# Mutating a helical minibinder against the toxin RelE

The target is an addiction module toxin of the RelE family from Rhodospirillales, or possibly one domain of that protein.

Target sequence: MQVVATRRYDRQARKLLTAEERARAELEIAAAPEAWPVIPGTGGARKARAGRGGRGKSGGARIIYFAMTARGLLILLYAYAKGKKENLSDAEKKELREIVKAIQAQG

The site is mostly helical, centred on the target's Ala19 to Ala31. Alanines and Leu27 form a nonpolar patch edged by arginines and glutamates, with the N-terminal residues, including a strand, alongside.

The starting design is a 93-residue minibinder: DEVYDYLFSLAAFYVEAAVLAEKGNSKAAKLADAAVNIIAYVIKSNGLDAERIFRILFRRVFKLFYKELSGISEKEIRKKSKKLLDRVKKALQ

Predicted starting complex, target first:
């Protein structure tokens, strides 16, 4: 599985997660990319839960990603804190759907 | 440096996962494979030299496992680290 990240994801993950937390979360996603459910309305993006703040001292993190398993490709799109955002808005889902469509068109 | 700490964490996870994978743990095998691919991506996207990075990180990863995870022998850590470098170089081709 080839792994790539958007510049937005890279910035968000560096601010949100320690190096170890980021490595653990990304490895778990890449090892089982279909373990997390698809977000309805996004054309196939998924939301993973990631631990942060050590042993649950703070809220968890969410990682939005898109996996094209038939092409062996994993794309990391967003990272944010659980408490800051519970669910994507309809507008955010539409934006994500357009990003996913553009990625698929490149392939 | 932030990139080196990130690469260090990935390499440390690889060594642990590779040991468990050799014992038949299929989840660990997938984690080891993922570590190779993410390390290759990070090296390529940051314009780094794989052999130079591995010389810097290998000693740090080695000392961590030798000191803190005494269930993994020095021989195994060296073997897994060498295999990691070989796999990363192949992934960068």
């Amino acid at each position: 599985m080839q792994v790539v990240a958007t510049r937005r994801y890279d910035r968000q993950a560096r601010k949100l997660l320690t190096a170890e937390e980021r490595a653990r979360a990304e490895l778990e996603i890449a090892a089982a990319p279909e373990a997390w459910p698809v977000i309805p309305g996004t054309g196939g993006a998924r939301k993973a839960r990631a631990g942060r703040g050590g042993r649950g001292k703070s809220g968890g993190a969410r990682i939005i990603y898109f996996a094209m398993t038939a092409r062996g490709l994993l794309i990391l799109l967003y990272a944010y804190a659980k408490g800051k955002k519970e669910n994507l808005s309809d507008a955010e889902k539409k934006e994500l759907r357009e990003i996913v469509k553009a990625i698929q068109a490149q392939g | 440096d932030e990139v080196y700490d990130y690469l260090f964490s990935l390499a440390a996870f690889y060594v642990e996962a590779a040991v468990l994978a050799e014992k038949g743990n299929s989840k660990a095998a997938k984690l080891a494979d993922a570590a190779v691919n993410i390390i290759a991506y990070v090296i390529k996207s940051n314009g780094l030299d794989a052999e130079r990075i591995f010389r810097i990180l290998f000693r740090r990863v080695f000392k961590l496992f030798y000191k803190e995870l005494s269930g993994i022998s020095e021989k195994e850590i060296r073997k897994k680290s060498k295999k990691l470098l070989d796999r990363v170089k192949k992934a960068l081709q």

Its first helix lays Tyr6, Leu10 and Phe13 against the target's helix. Its second adds Lys30, Leu31, Ala34 and Ile38, while Asn37 and Tyr41 reach the target's N-terminal segment. All structures and effects here are model predictions, untested by experiment. Each variant is built on, and compared with, the best design so far, called the template.

## L64K

In silico, L64K should raise affinity for the target. Position 64 lies in the binder's third helix, where neither leucine nor lysine makes lasting contact with RelE. Elsewhere, binder Ala34 gains packing against target Ala31. Lysine may suit the binder's surface better, but any benefit appears indirect. This variant becomes the template.

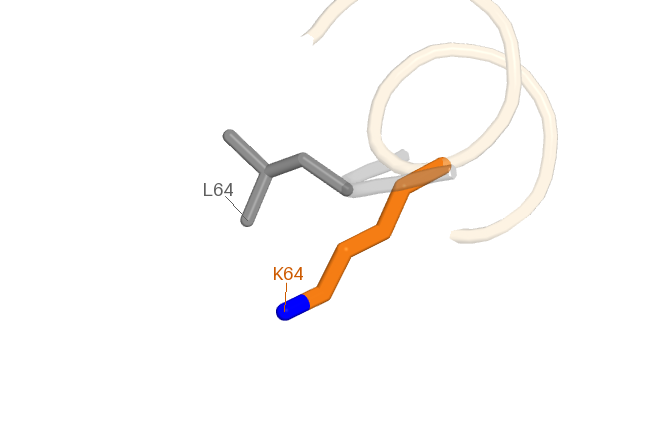
L64K, with the old binder laid onto the new pose and no target residue near enough to draw; close-ups show old side chains in gray, new ones in orange and target residues in blue. Dashes in these pictures mark polar contacts in a single prediction; the text counts only contacts that most of the models share.

## S9R

For the S9R variant, predicted affinity falls sharply relative to the template. Ser9, in the first helix, only grazes target Ala19, Glu20 and Ala23. Arginine packs against Ala19 and Glu20 but forms no salt bridge with the glutamate. It probably brings too much bulk and uncompensated charge to a close approach between helices. Serine stays.

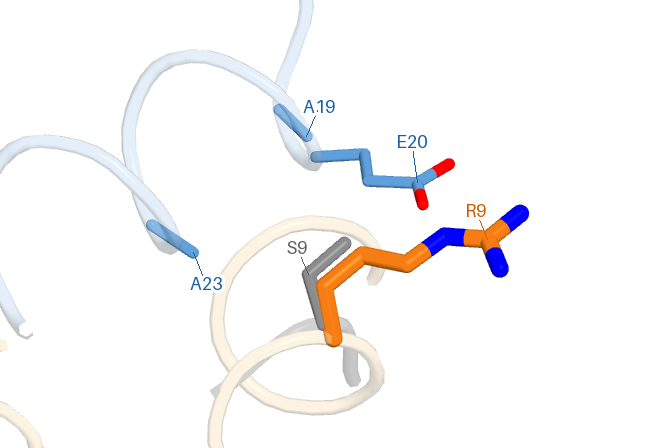
S9R beside target Ala19, Glu20 and Ala23.

## E2D

Basically, E2D pushes predicted binding neither up nor down. Glu2, early in the first helix, brushes target Arg14, and the shorter aspartate forms a salt bridge with it. An ion pair at the rim may earn little because water competes for both charges. The template keeps Glu2.

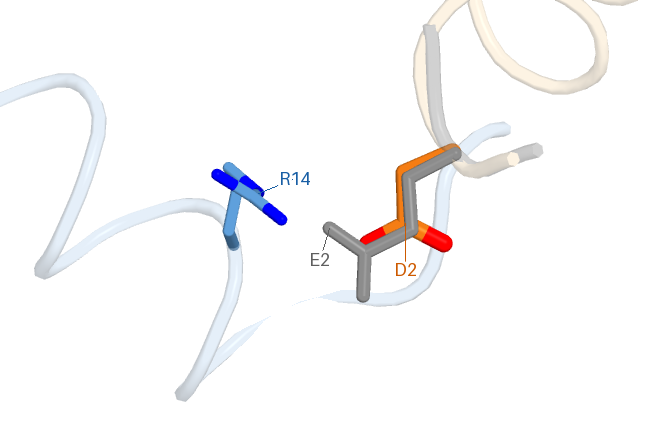
E2D and target Arg14.

## L31K

If L31K is engineered into this binder, the target is expected to find it an essentially unchanged partner. Leu31, in the second helix, rests on target Leu27, Glu28 and Ala31. Lysine touches them only lightly, and binder Ala34 loses its packing on Leu27. The position seems not to demand a nonpolar side chain, but the mutation is not adopted here.

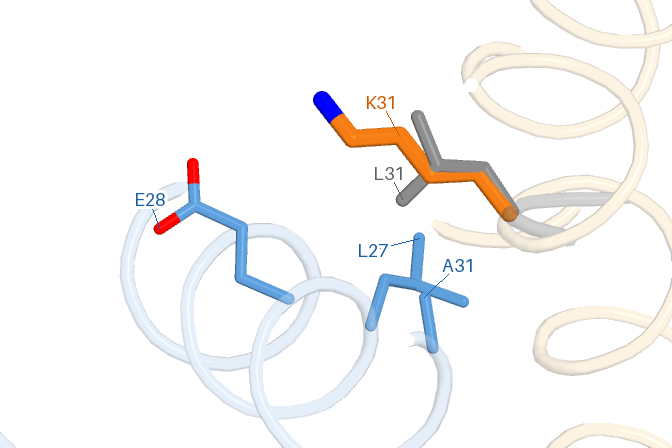
L31K with target Leu27, Glu28 and Ala31.

## Y6F

In the Y6F variant, the modelled association is much weaker than in the template. Binder Tyr6 packs against target Arg22, Ala23 and Glu26, and hydrogen-bonds to Glu26. Phenylalanine keeps Arg22 and Ala23 but loses both interactions with the glutamate. Since only a hydroxyl is removed, that group is very likely an important anchor. Tyrosine stays.

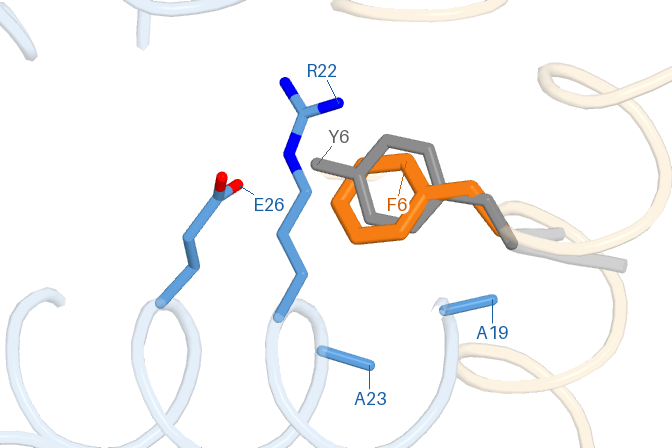
Y6F among target Ala19, Arg22, Ala23 and Glu26.

## Y6A, L10K, A35S and N37G

In silico, combining Y6A, L10K, A35S and N37G should lower affinity greatly, and the variant is dropped. No reliable pose emerges, so we can reason only from the old contacts. Alanine cannot replace Tyr6's bond to target Glu26, and lysine puts a charge where Leu10 covers target Ala23 and Leu27. Serine adds polarity near Leu27, while glycine removes the side chain that meets target Met1. The blame cannot be divided among them.

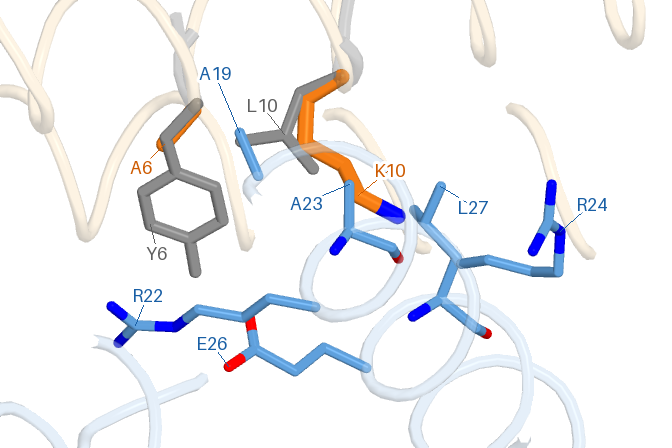
Y6A and L10K laid onto the template's pose, near target Arg22, Ala23, Glu26 and Leu27.

## E2V, L10W, F13W and N37R

For the variant with E2V, L10W, F13W and N37R, computed affinity falls steeply, so the template stands. The binder cannot be placed with confidence. Leu10 and Phe13 share target Ala23 and Leu27, and tryptophans one turn apart may overcrowd that surface. Valine also removes the charge near target Arg14, and arginine may disrupt Asn37's hydrogen bond to the target's Met1 backbone.

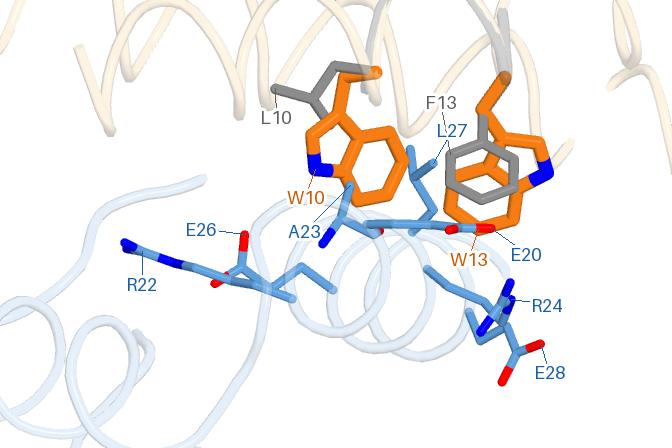
F13W and L10W laid onto the template's pose, near target Glu20, Ala23, Arg24 and Leu27.

## F54L

Basically, F54L leaves predicted binding where it was. Neither side chain at this third-helix position engages the target steadily. Binder Ala34 loses its packing on target Ala31 at no apparent cost, which cautions against crediting that contact for the L64K result. Phe54 remains for now.

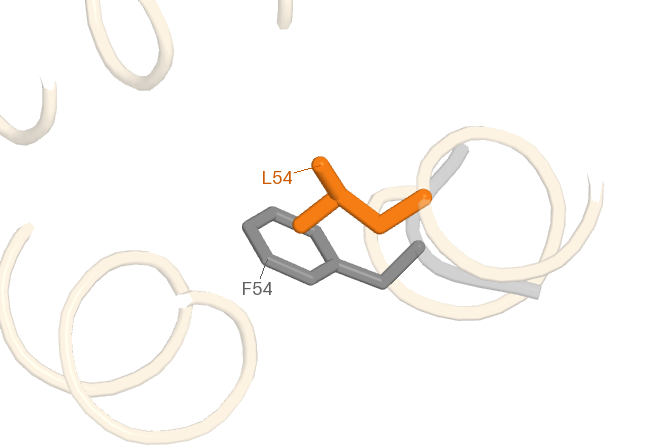
F54L, with no target residue near enough to draw.

## F13L

If F13L is introduced, the target should find the binder about as tight a partner as before. Phe13 lies across target Glu20, Ala23, Arg24 and Leu27. Leucine keeps all but Glu20, against which binder Ser9 now packs. An aromatic ring thus looks dispensable, though the template is unchanged.

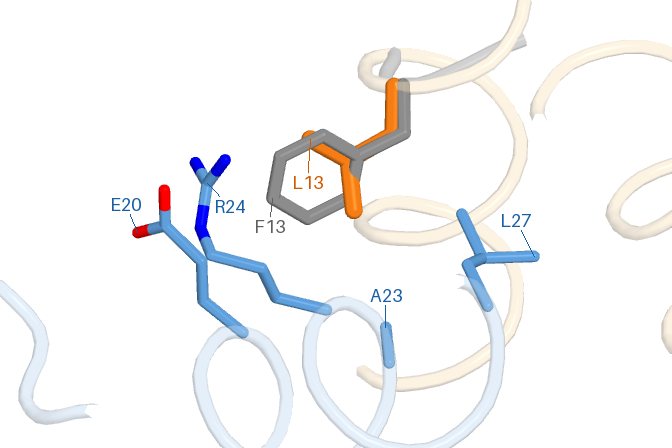
F13L over target Glu20, Ala23, Arg24 and Leu27.

## A34K

In the A34K variant, binding is predicted to be far weaker than in the template. Binder Ala34 tucks its methyl group against target Leu27, Ala30 and Ala31. With lysine, no dependable pose is found, plausibly because a long, charged side chain cannot fit this snug nonpolar spot. Alanine stays.

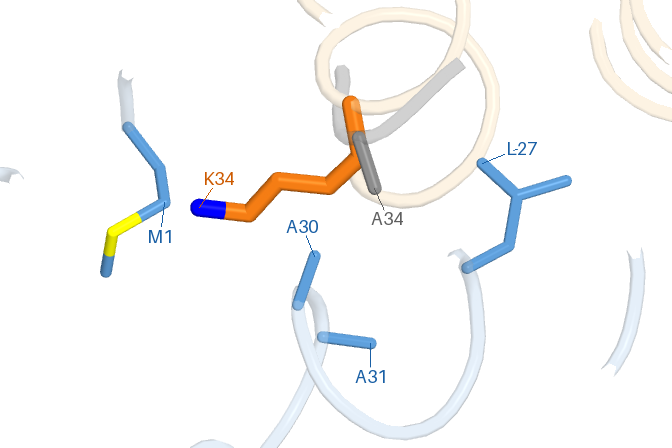
A34K with target Met1, Leu27, Ala30 and Ala31.

## F13Y

In silico, F13Y should not appreciably alter affinity. Tyrosine preserves phenylalanine's packing and adds a hydrogen bond to target Glu20, while binder Ala34 loses touch with target Ala31. Unlike the hydroxyl at position 6, this one brings no net benefit, perhaps because it merely replaces water. It is not carried forward.

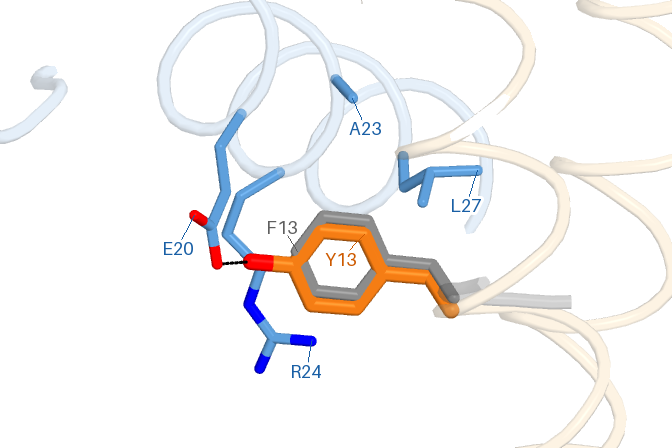
F13Y over target Glu20, Ala23, Arg24 and Leu27.

## L31F, A34L, N37V and Y41F

For the variant with L31F, A34L, N37V and Y41F, predicted affinity drops heavily, and it is discarded. Its pose is uncertain. The mutations run along the second helix, adding bulk near target Leu27 and Ala31 and removing the polar groups of Asn37 and Tyr41, which hydrogen-bond to the target's backbone at Met1 and Ala5. Crowding at position 34 would fit the A34K result, but is not isolated here.

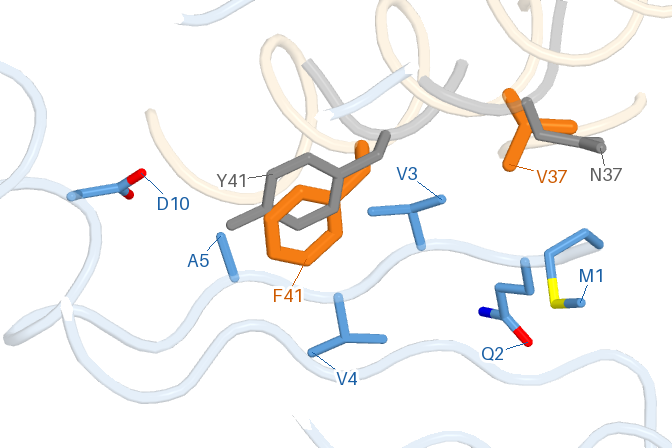
Y41F and N37V beside target Met1, Gln2, Val3, Ala5 and Asp10.

## E2K, Y6I, L10E and I38L

Basically, E2K, Y6I, L10E and I38L together push predicted binding far downward, leaving no trustworthy pose. Lysine would face the like-charged target Arg14, isoleucine cannot hydrogen-bond to Glu26, and glutamate would bring charge onto Ala23 and Leu27. I38L reshapes a side chain seated on target Val3, Glu26 and Leu27. Any of these could contribute, and none is kept.

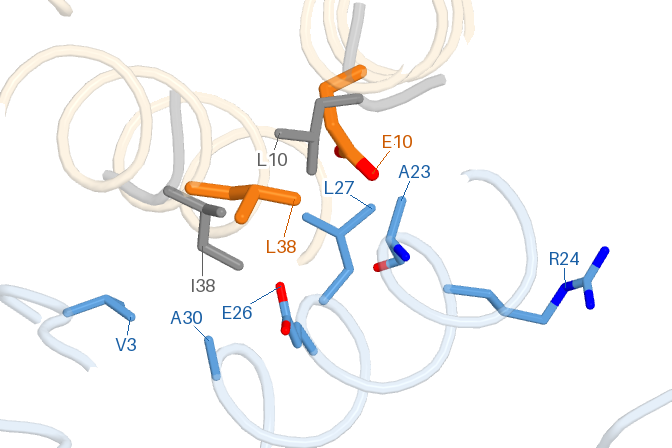
I38L and L10E laid onto the template's pose, near target Val3, Ala23, Glu26 and Leu27.

## Y6F, L31F, A34L and A35L

If Y6F, L31F, A34L and A35L are combined, the target is expected to find the binder a much looser partner. Again the pose is unresolved. Y6F was already very costly alone, so this says little about the others, although all three add bulk around target Leu27. The template stands.

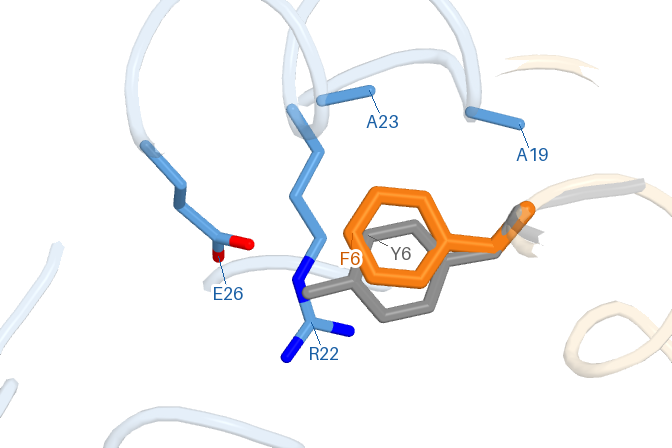
Y6F laid onto the template's pose, near target Ala19, Arg22, Ala23 and Glu26.

## D1S

In the D1S variant, predicted binding is stronger than in the template. The mutation removes a negative charge from the binder's N-terminal loop, but neither residue holds a steady contact with the target, so the contacts do not explain the gain. The template now carries L64K and D1S.

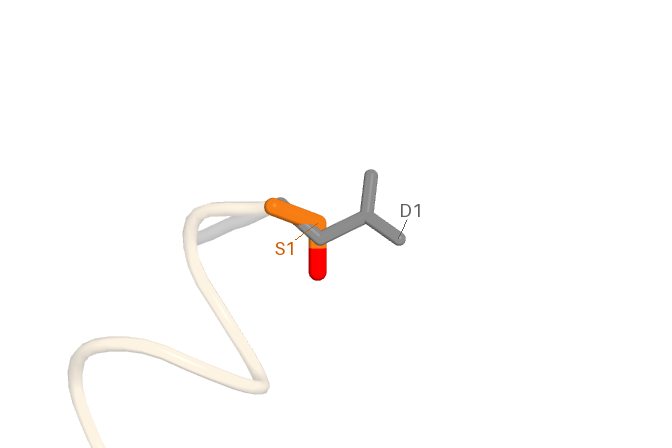
D1S, with no target residue near enough to draw.

## F13L, L31K, Y41L and F54L

In silico, F13L, L31K, Y41L and F54L together should raise affinity, and all are adopted. Leu13 keeps the packing on target Ala23, Arg24 and Leu27, while binder Ser9 now packs on target Glu20 and hydrogen-bonds to its backbone. Lys31 packs on target Leu27, Glu28 and Ala31, and both it and binder Lys27 form salt bridges with Glu28. Leu54 stays out of contact.

There are losses too. Tyr41 covered target Val3 to Ala5 and, in this template, hydrogen-bonded to Asp10, whereas leucine only skims Val3. Binder Ala34, Asn37 and Ile38 lose packing on target Ala30, Met1 and Glu26, respectively. F13L, L31K and F54L were each neutral on the earlier template, and Y41L was never tried alone, so the credit belongs to the set.

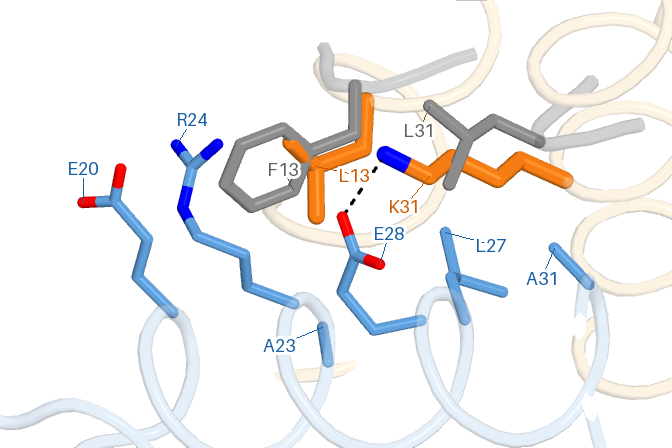
F13L and L31K with target Glu20, Ala23, Arg24, Leu27, Glu28 and Ala31.

## What the target wants

The best design carries D1S, F13L, L31K, Y41L, F54L and L64K. It is predicted to bind far better than the starting design, with a confidently modelled interface.

Final sequence: SEVYDYLFSLAALYVEAAVLAEKGNSKAAKKADAAVNIIALVIKSNGLDAERILRILFRRVFKKFYKELSGISEKEIRKKSKKLLDRVKKALQ

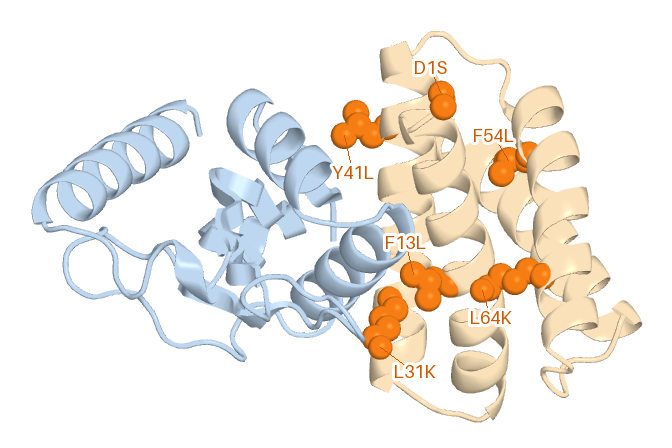
The final complex, with the target pale blue, the binder pale orange and side chains that differ from the start as orange spheres.

The predictions favor tyrosine at binder position 6, bonded to target Glu26, and modest nonpolar side chains over target Ala23 and Leu27: leucine at 10, and leucine, phenylalanine or tyrosine at 13. Positions 9 and 34 appear to need small residues, serine and alanine here. Around this centre, the best model pairs binder Glu2 with target Arg14 and binder Lys27 and Lys31 with target Glu28, while binder Asn37 hydrogen-bonds to the target's Met1 backbone and Gln2, and Ile38 rests on target Val3. A ring at 41 is not required in this combination.

The predictions argue against removing the Tyr6 hydroxyl, placing long charged side chains at 9 or 34, or loading the central face with several bulky or charged residues at once. They give little reward for an isolated extra salt bridge or hydrogen bond, whereas positions away from the interface, such as 1 and 64, are worth exploring.